The target was a TauD/TfdA-like domain-containing protein from Bdelloidea.

Target sequence: MMGMLYAKVIPKQGGGDTLWVNMVELYNQELSSGMKEMLSKLTAEHSMIKSHKQSLQHDDNDDNKNNSSLTNHPVICEHGIPKEKYLYVNMSATTKINELNEEESNLLLKYLFSLVSKRPDLICRWKWSENDVCLWHQPTTQHYATANYWPQHRQMHRCAIMQRTEII

Starting minibinder sequence: SEPVSSREMDEYMREVFRRVAERLRGRDLSAEEAFRIFIEEARREARRRGRDVEIRLLGAEGIGSLEYPFFRVRIRLFN

Predicted structure:
């Protein structure tokens, strides 16, 4: 599945950079075999509402599907041929781990989110100018916008090109 | 040449994205193949509108061991 973003309106002062994180490499290198085994049995809930609040985005070209919906995915997903495993959590969207109690879920998610900060070499940061287009391989990466453009106006046009989805 | 209006540029990009999505739907293509299709559709749509298009490659890069996850371009449409 390929993602595409088009920068329609970008604040002149900057802000709203997009970060992509290589979740395949994070899975392979930052998780012990014991952690991988335990996580492989878990699912997580993801929220568009949480994602919207954290990004502070006004996106008039979001497909408007499932803006209020919750989705569930395995914590460890697979994609490609040959299949590669990747960690499927996102600090901007993931709300809980379904099989754990609230305290366990919060602590585990805090740990998993912290792994990105340990590996800045697994992050690609893009500073947008108007009329920029980015195409990327979506299943193996997580992305989010920084919120440092608020209250200035930022407008992006987004398209996800579905082959068959990571939604279980 | 004069750049097109912001409205026409937005309509152009929406149509390009729509056509690319149609060509990529249900196919497991590399990022390079998807990028080639994007360039084809961007040029084809400019021709349909009777416009010139400038496409500037800003970069192609990987993250860690993940090769070719990204293609970045700047695109402008002119009379």
């Amino acid at each position: 599945m390929m993602g595409m973003l088009y920068a329609k309106v970008i604040p002149k002062q900057g802000g709203g950079d997009t970060l992509w994180v290589n979740m395949v490499e994070l899975y392979n290198q930052e998780l012990s075999s014991g952690m991988k085994e335990m996580l492989s049995k878990l699912t997580a809930e993801h929220s568009m509402i949480k994602s919207h609040k954290q990004s502070l985005q006004h996106d008039d070209n979001d497909d408007n599907k499932n803006n209020s919906s919750l989705t569930n995915h395995p914590v460890i997903c697979e994609h490609g041929i040959p299949k590669e495993k990747y960690l499927y959590v996102n600090m901007s969207a993931t709300t809980k781990i379904n099989e754990l109690n609230e305290e366990e879920s919060n602590l585990l998610l805090k740990y998993l989110f912290s792994l990105v900060s340990k590996r800045p070499d697994l992050i690609c940061r893009w500073k947008w100018s108007e009329n920029d287009v980015c195409l990327w391989h979506q299943p193996t990466t997580q992305h989010y916008a920084t919120a440092n453009y608020w209250p200035q106006h930022r407008q992006m046009h987004r398209c996800a090109i579905m082959q068959r989805t990571e939604i279980i | 040449s004069e750049p097109v209006s912001s409205r026409e540029m937005d309509e152009y990009m929406r149509e390009v994205f729509r056509r690319v999505a149609e060509r990529l739907r249900g196919r497991d293509l590399s990022a390079e193949e998807a990028f080639r299709i994007f360039i084809e559709e961007a040029r084809r749509e400019a021709r349909r509108r009777g416009r010139d298009v400038e496409i500037r490659l800003l970069g192609a890069e990987g993250i860690g061991s993940l090769e070719y996850p990204f293609f970045r371009v700047r695109i402008r449409l002119f009379n």

All structures and binding outcomes described here were computed predictions, and none was measured by experiment.

The first candidate, M9R+D52R+F71K, was predicted to bind about as well as the starting design, which remained the incumbent. Binder Met9 had only grazed the target, whereas Arg9 hydrogen-bonded to target Tyr6, Asn131 and the Lys8 backbone and formed a salt bridge with Glu130. The cost of stripping water from these groups may have offset the new bonds. Binder Lys71 kept the backbone hydrogen bond to target Leu135.

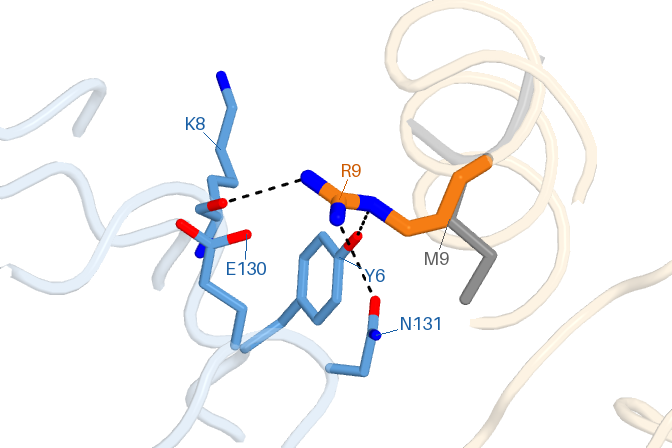
M9R beside target Tyr6, Lys8, Glu130 and Asn131, with the old side chain gray, the new one orange and target residues blue. Dashes in these pictures mark polar contacts in a single prediction; some don't hold up in repeat predictions, and the text doesn't count them.

D10E+A21P+A34I left predicted binding essentially unchanged. In the binder's first helix, Glu10 preserved the aspartate's salt bridge with target Lys8, and Pro21 reached target Ile161. In the second helix, Ile34 rested against target Met2, as alanine had.

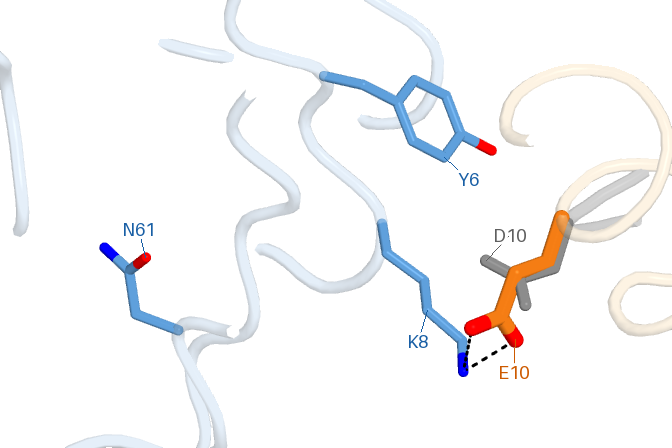
D10E with target Tyr6, Lys8 and Asn61.

V20E+F38Y+I63N was predicted to impair binding severely, and no reliable arrangement of the complex emerged. In the incumbent, Val20 had covered target Met4, Phe38 had met target Val133 and Leu135, and the loop residue Ile63 had nestled among target Trp20, Leu122, Ile123 and Cys124. All three changes brought polarity to largely nonpolar contacts, a plausible cause, although their shares could not be separated.

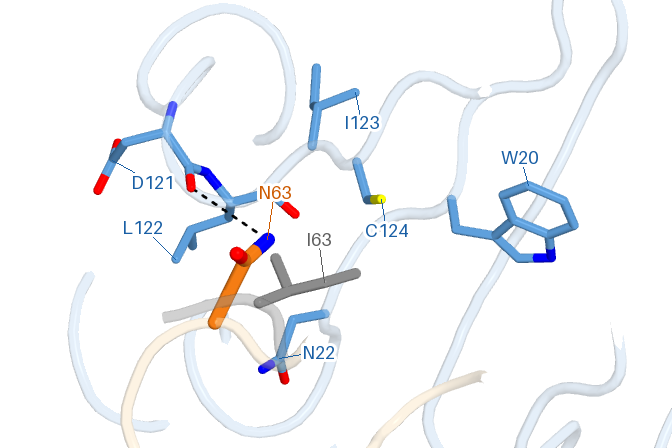
I63N with target Trp20, Asn22, Leu122, Ile123 and Cys124.

F17N+A21S+F70Y was predicted to bind worse. From the first helix, binder Phe17 had spanned target Met4, Leu5, Tyr6, Val133 and Cys159, of which the small, polar Asn17 retained only Met4 and Cys159. Binder Ser21 made little contact, and Tyr70 kept target Trp20 and Trp136 as partners, so lost hydrophobic cover at position 17 seemed the likeliest explanation.

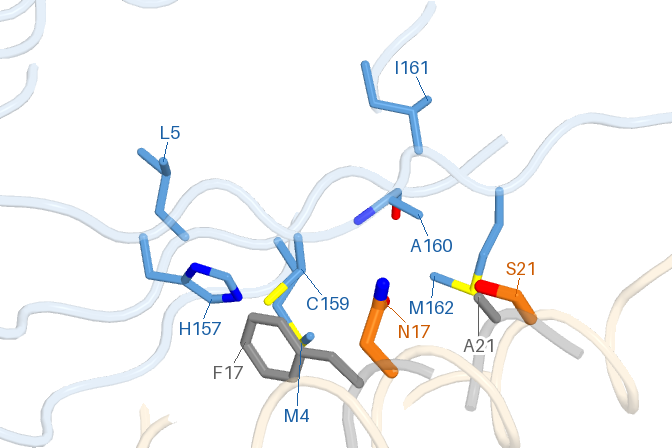
F17N+A21S with target Met4, Leu5, Cys159, Ala160 and Met162.

L24V+R27K+I75V made no appreciable difference to predicted binding. The shorter valines gave up contacts with target Met2 and Val133, respectively, while binder residue 27 stayed clear of the target. Val75, in the binder's second strand, still made its backbone hydrogen bond to target Asn131, which may have mattered more than side-chain reach.

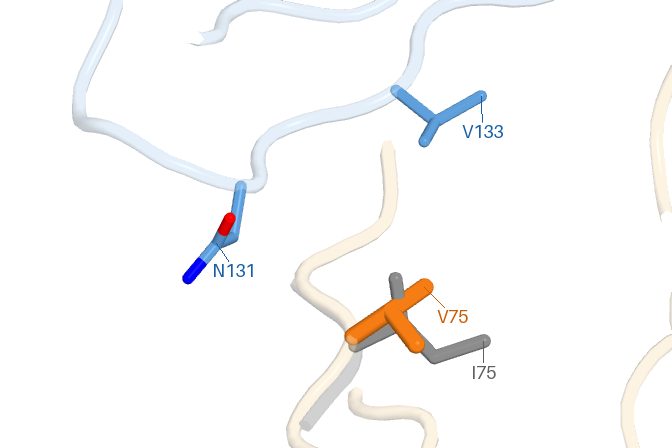
I75V with target Asn131 and Val133.

R27H+E61M+R76H was predicted neither to stabilize nor to destabilize the complex. Binder Met61 lay against target Cys124 and Trp126, where glutamate had scarcely reached, and binder His27 gained a backbone hydrogen bond with target Gln163. The added contacts brought no evident benefit.

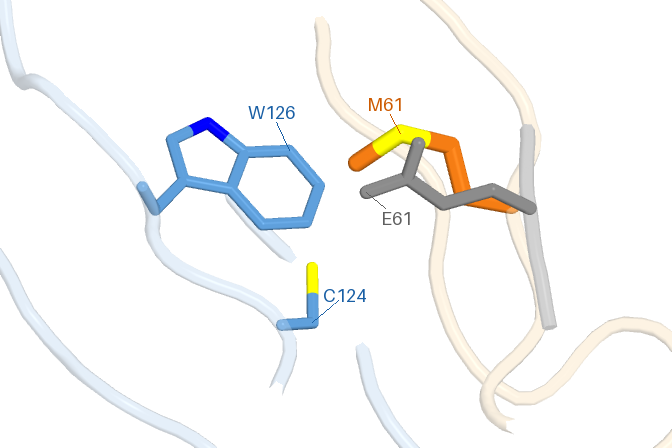
E61M with target Cys124 and Trp126.

With A21I+R25V+G26T, predicted binding again held level. These binder positions, in the first helix and the following loop, were peripheral before and after, and even the larger Ile21 only brushed target Met4.

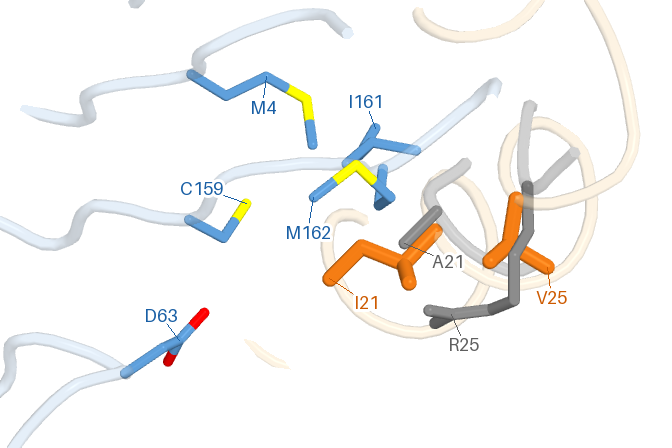
A21I+R25V with target Met4, Ile161 and Met162.

D10S+P69K+R72V was predicted to improve binding and became the incumbent. Pro69, in the loop before the binder's second strand, had offered only a backbone hydrogen bond to target His137. Lys69 kept it, lay along target Asn22, His137 and Thr141, hydrogen-bonded to Thr140 and formed a salt bridge with Glu84. A long chain with a polar tip appeared to suit this polar patch, though the change was not tested alone. Binder Val72 added contact with target Cys134, and Ser10 surrendered the salt bridge to target Lys8.

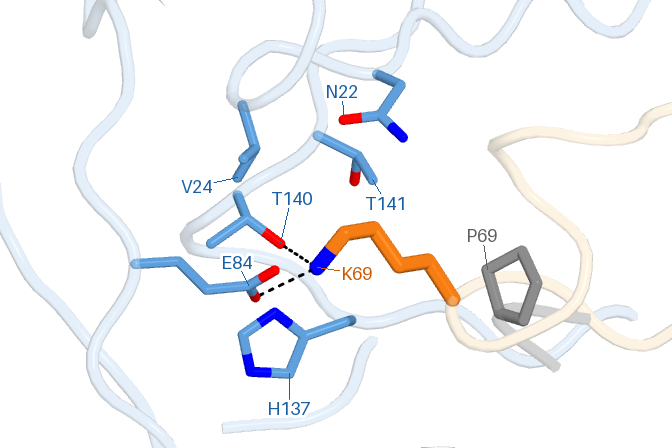
P69K with target Asn22, Glu84, His137, Thr140 and Thr141.

F17M+A31S+F70V was predicted to bind much like the new incumbent. Binder Met17 still covered target Met4 and Tyr6, trading Leu5 and Val133 for His157, which suggested that a long hydrophobic chain could stand in for the ring. Binder Val70 held on to target Trp20, while Ser31 loosened its contact with target Met2.

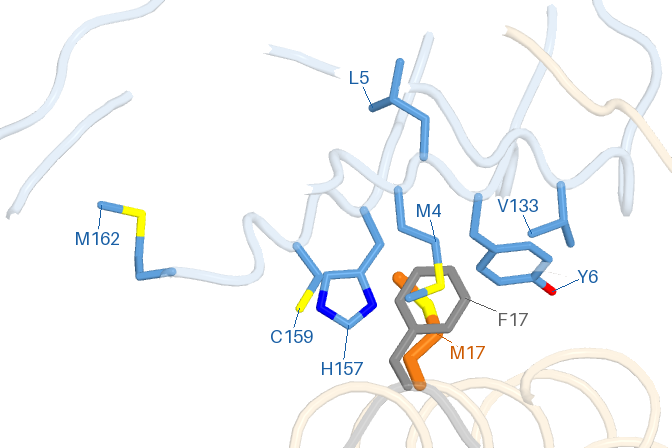
F17M with target Met4, Leu5, Tyr6, Val133 and His157.

R14A+A34L+V73E was predicted to destabilize the complex greatly, leaving no dependable structure to inspect. Binder Val73 had paired backbone to backbone with target Val133, so glutamate would probably have forced a charge into nonpolar surroundings. Any relief from removing binder Arg14 near the like-charged target Lys8 was insufficient, and the bulkier binder Leu34 may have added to the harm.

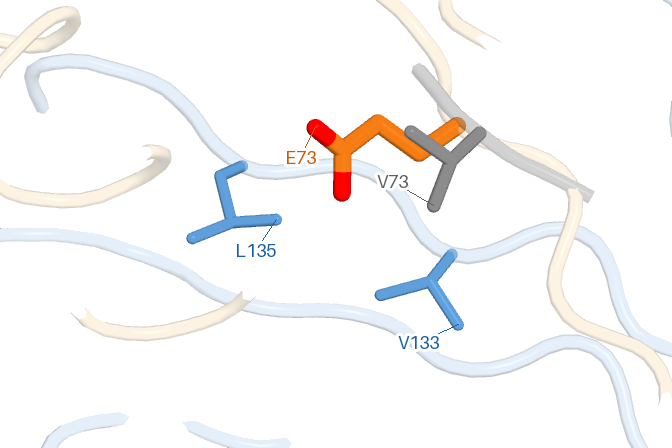
V73E laid onto the incumbent's pose, with target Val133 and Leu135.

Predicted binding was about the same for K69N+V72F+V73M. Binder Asn69 retained only His137 of the lysine's target partners, but Phe72 spread onto target Trp20 and Cys124, so losses and gains may have cancelled. Binder Met73 kept the strand pairing and leaned on target Val133, indicating room for a larger nonpolar residue.

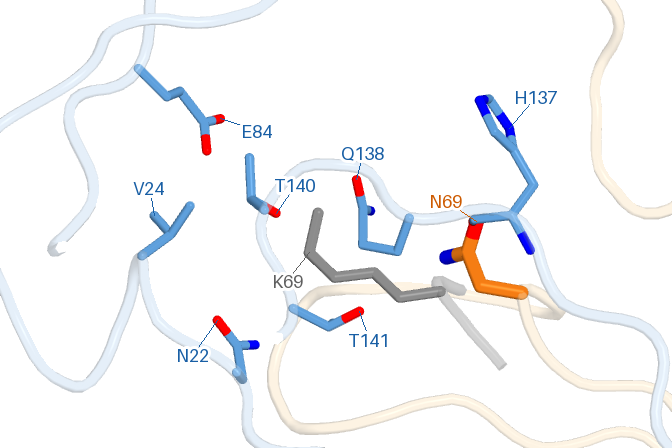
K69N with target Asn22, Glu84, His137, Thr140 and Thr141.

R25H+L58Y+K69Y was predicted to impair binding. Binder His25 remained out of contact, and Tyr58 met target Trp126 as leucine had. Binder Tyr69 held target His137 but lost Asn22, Glu84, Thr140 and Thr141. Asparagine had suffered the same losses, but here no new contacts arose that might compensate.

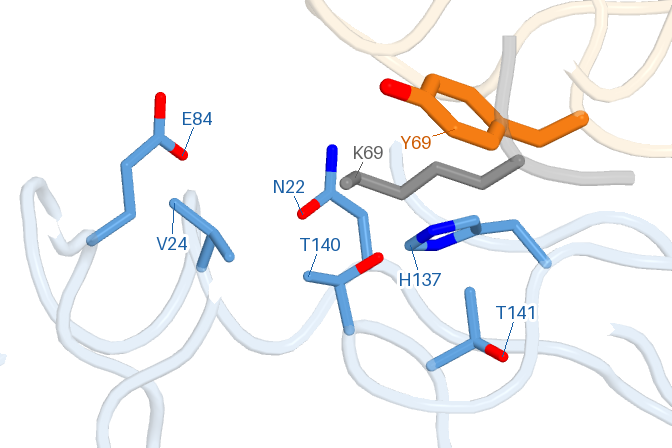
K69Y with target Asn22, Glu84, His137, Thr140 and Thr141.

A21Q+F38A+V73D was predicted to bind far worse, and the binder could not be placed with confidence. Alanine removed the binder ring that had covered target Val133 and Leu135, while aspartate introduced a carboxylate beside the same patch. This echoed the result with V73E, although the loss of Phe38 could also have been responsible.

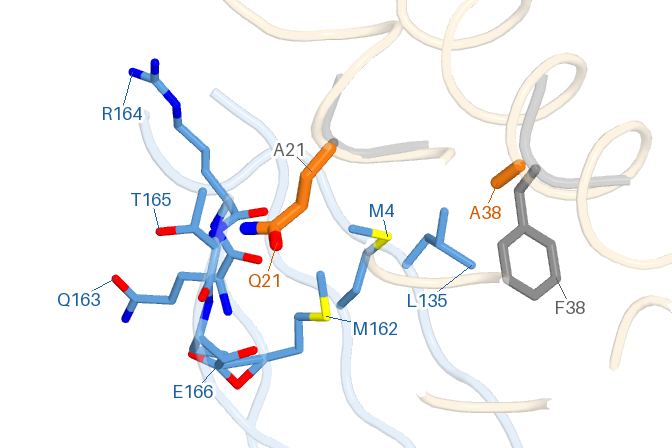
F38A+A21Q laid onto the incumbent's pose, with target Met4, Leu135, Met162 and Gln163.

S10D+K69P+F71Y was predicted to destabilize the complex. Restoring proline reduced binder position 69 to its backbone bond with target His137, and binder Asp10 did not recover its salt bridge to target Lys8. Binder Tyr71 paired with target Leu135 as before. Since Val72 was still present, the result supported, without proving, a role for Lys69 in the earlier gain.

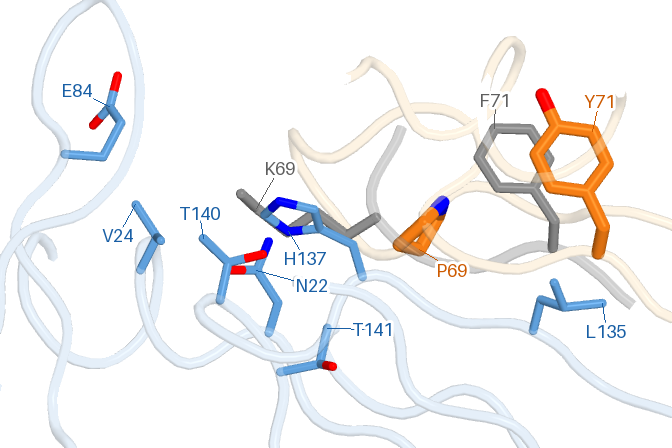
K69P+F71Y with target Asn22, Glu84, Leu135, His137 and Thr140.

For F17V+F38Y+F71L, the prediction was worse binding. Binder Val17 lost target Leu5, Tyr6 and Val133, meeting Cys159 and Ile161 instead, and binder Val20 and Leu24 came away from target Met4 and Met2. Binder Tyr38 reached both methionines but carried a hydroxyl into a nonpolar region. Either change could have been costly, whereas binder Leu71 simply preserved the backbone pairing.

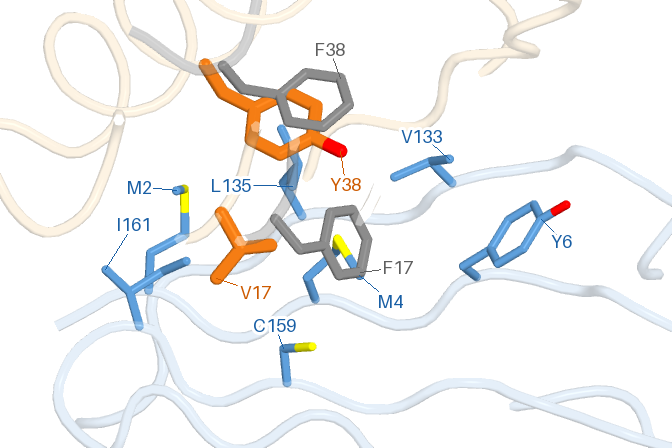
F17V+F38Y with target Met2, Met4, Tyr6, Val133 and Leu135.

F35A+I63Y+F71A was predicted to bind better and replaced the incumbent. The contacts at the changed sites did not explain why: binder Tyr63 touched target Cys124 as isoleucine had, Ala35 stayed at the fringe of target Leu135, and Ala71 kept its backbone bond to that residue. Elsewhere, binder Asp28 gained a hydrogen bond to target His137 and binder Leu66 reached target Ile123, while Lys69 no longer paired with target Glu84. Removing two bulky rings may have let the binder settle differently.

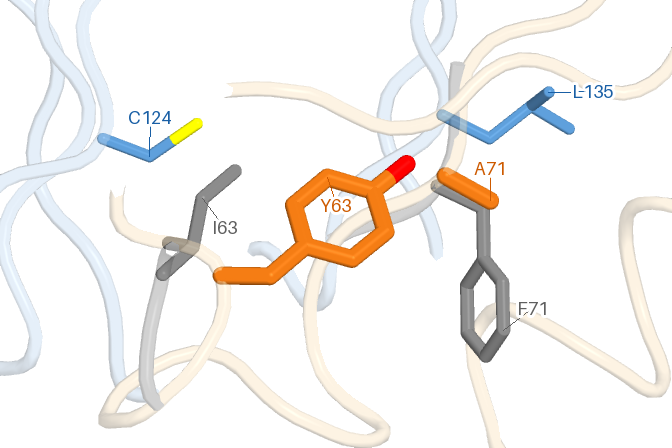
F71A+I63Y with target Cys124 and Leu135.

A34L+K69Y+F70Y was predicted to impair binding sharply. The binder shifted on the target, its Tyr69 losing the hydrogen bond to target Thr140 and its Tyr70 leaving target Trp20 and Trp126 for Trp136. Binder Leu34 extended to target Leu135. Each change had already appeared in a candidate predicted to bind worse, and none could be blamed alone.

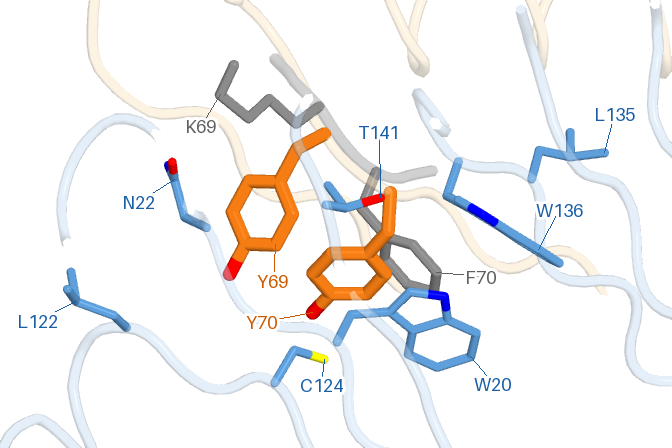
K69Y+F70Y with target Trp20, Asn22, Cys124, Trp136 and Thr141.

M9R+G62E+K69Q was predicted to bind on a par with the incumbent, which was retained. Binder Gln69 lay against target His137 and Thr141 and hydrogen-bonded to Asn22 and Thr140, suggesting that reach and hydrogen bonding counted for more there than positive charge. Binder Arg9 and Glu62 made only glancing contact.

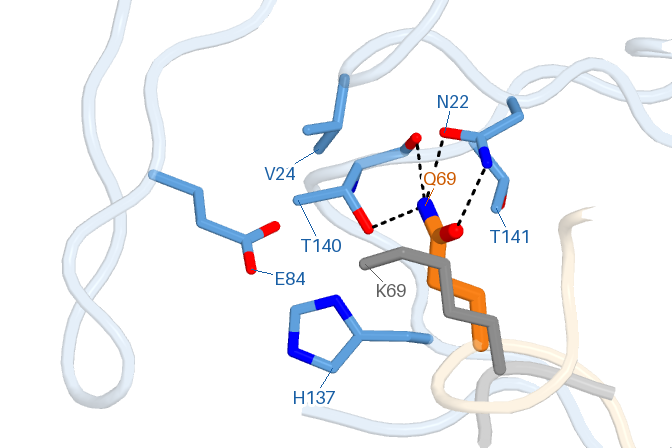
K69Q with target Asn22, His137, Thr140 and Thr141.

The best design overall therefore combined D10S+P69K+R72V with F35A+I63Y+F71A. It was predicted to bind far better than the starting design, through a confidently modelled interface.

Final minibinder sequence: SEPVSSREMSEYMREVFRRVAERLRGRDLSAEEAARIFIEEARREARRRGRDVEIRLLGAEGYGSLEYKFAVVRIRLFN

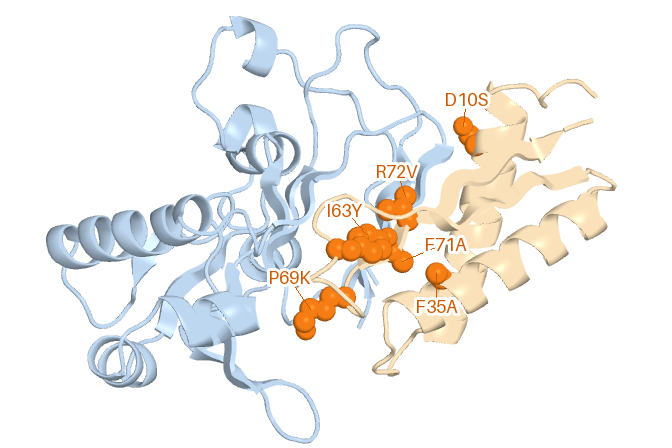
The final complex, with the target pale blue, the binder pale orange and side chains that differ from the start as orange spheres.

The predictions favored a binder that paired its backbone at positions 69, 71, 73 and 75 with target His137, Leu135, Val133 and Asn131. Along that stretch, they preferred a long polar residue at 69, lysine or glutamine, able to reach target Thr140. Alanine sufficed at 71, and nonpolar residues suited 70, 72 and 73. Hydrophobic cover flanked the strand: binder Phe17, for which methionine could substitute, and Phe38 served the patch around target Met4, Tyr6 and Val133, while binder Tyr63, Leu66, Phe70 and Val72 served the one around target Trp20, Cys124 and Trp126. Binder Asp28 and Arg74 supplied polar links to target His137 and Asp132, respectively, though neither was varied.

Because changes always came in groups, the cautions remained inferences. The predictions weighed most heavily against candidates with an acidic residue at binder position 73, with polar replacements at 20, 38 and 63 together, or with leucine at 34. They also disfavored those with a short side chain at 17, tyrosine or alanine at 38, proline or tyrosine at 69, or tyrosine at 70. Extra salt bridges and contacts at the rim offered little predicted gain.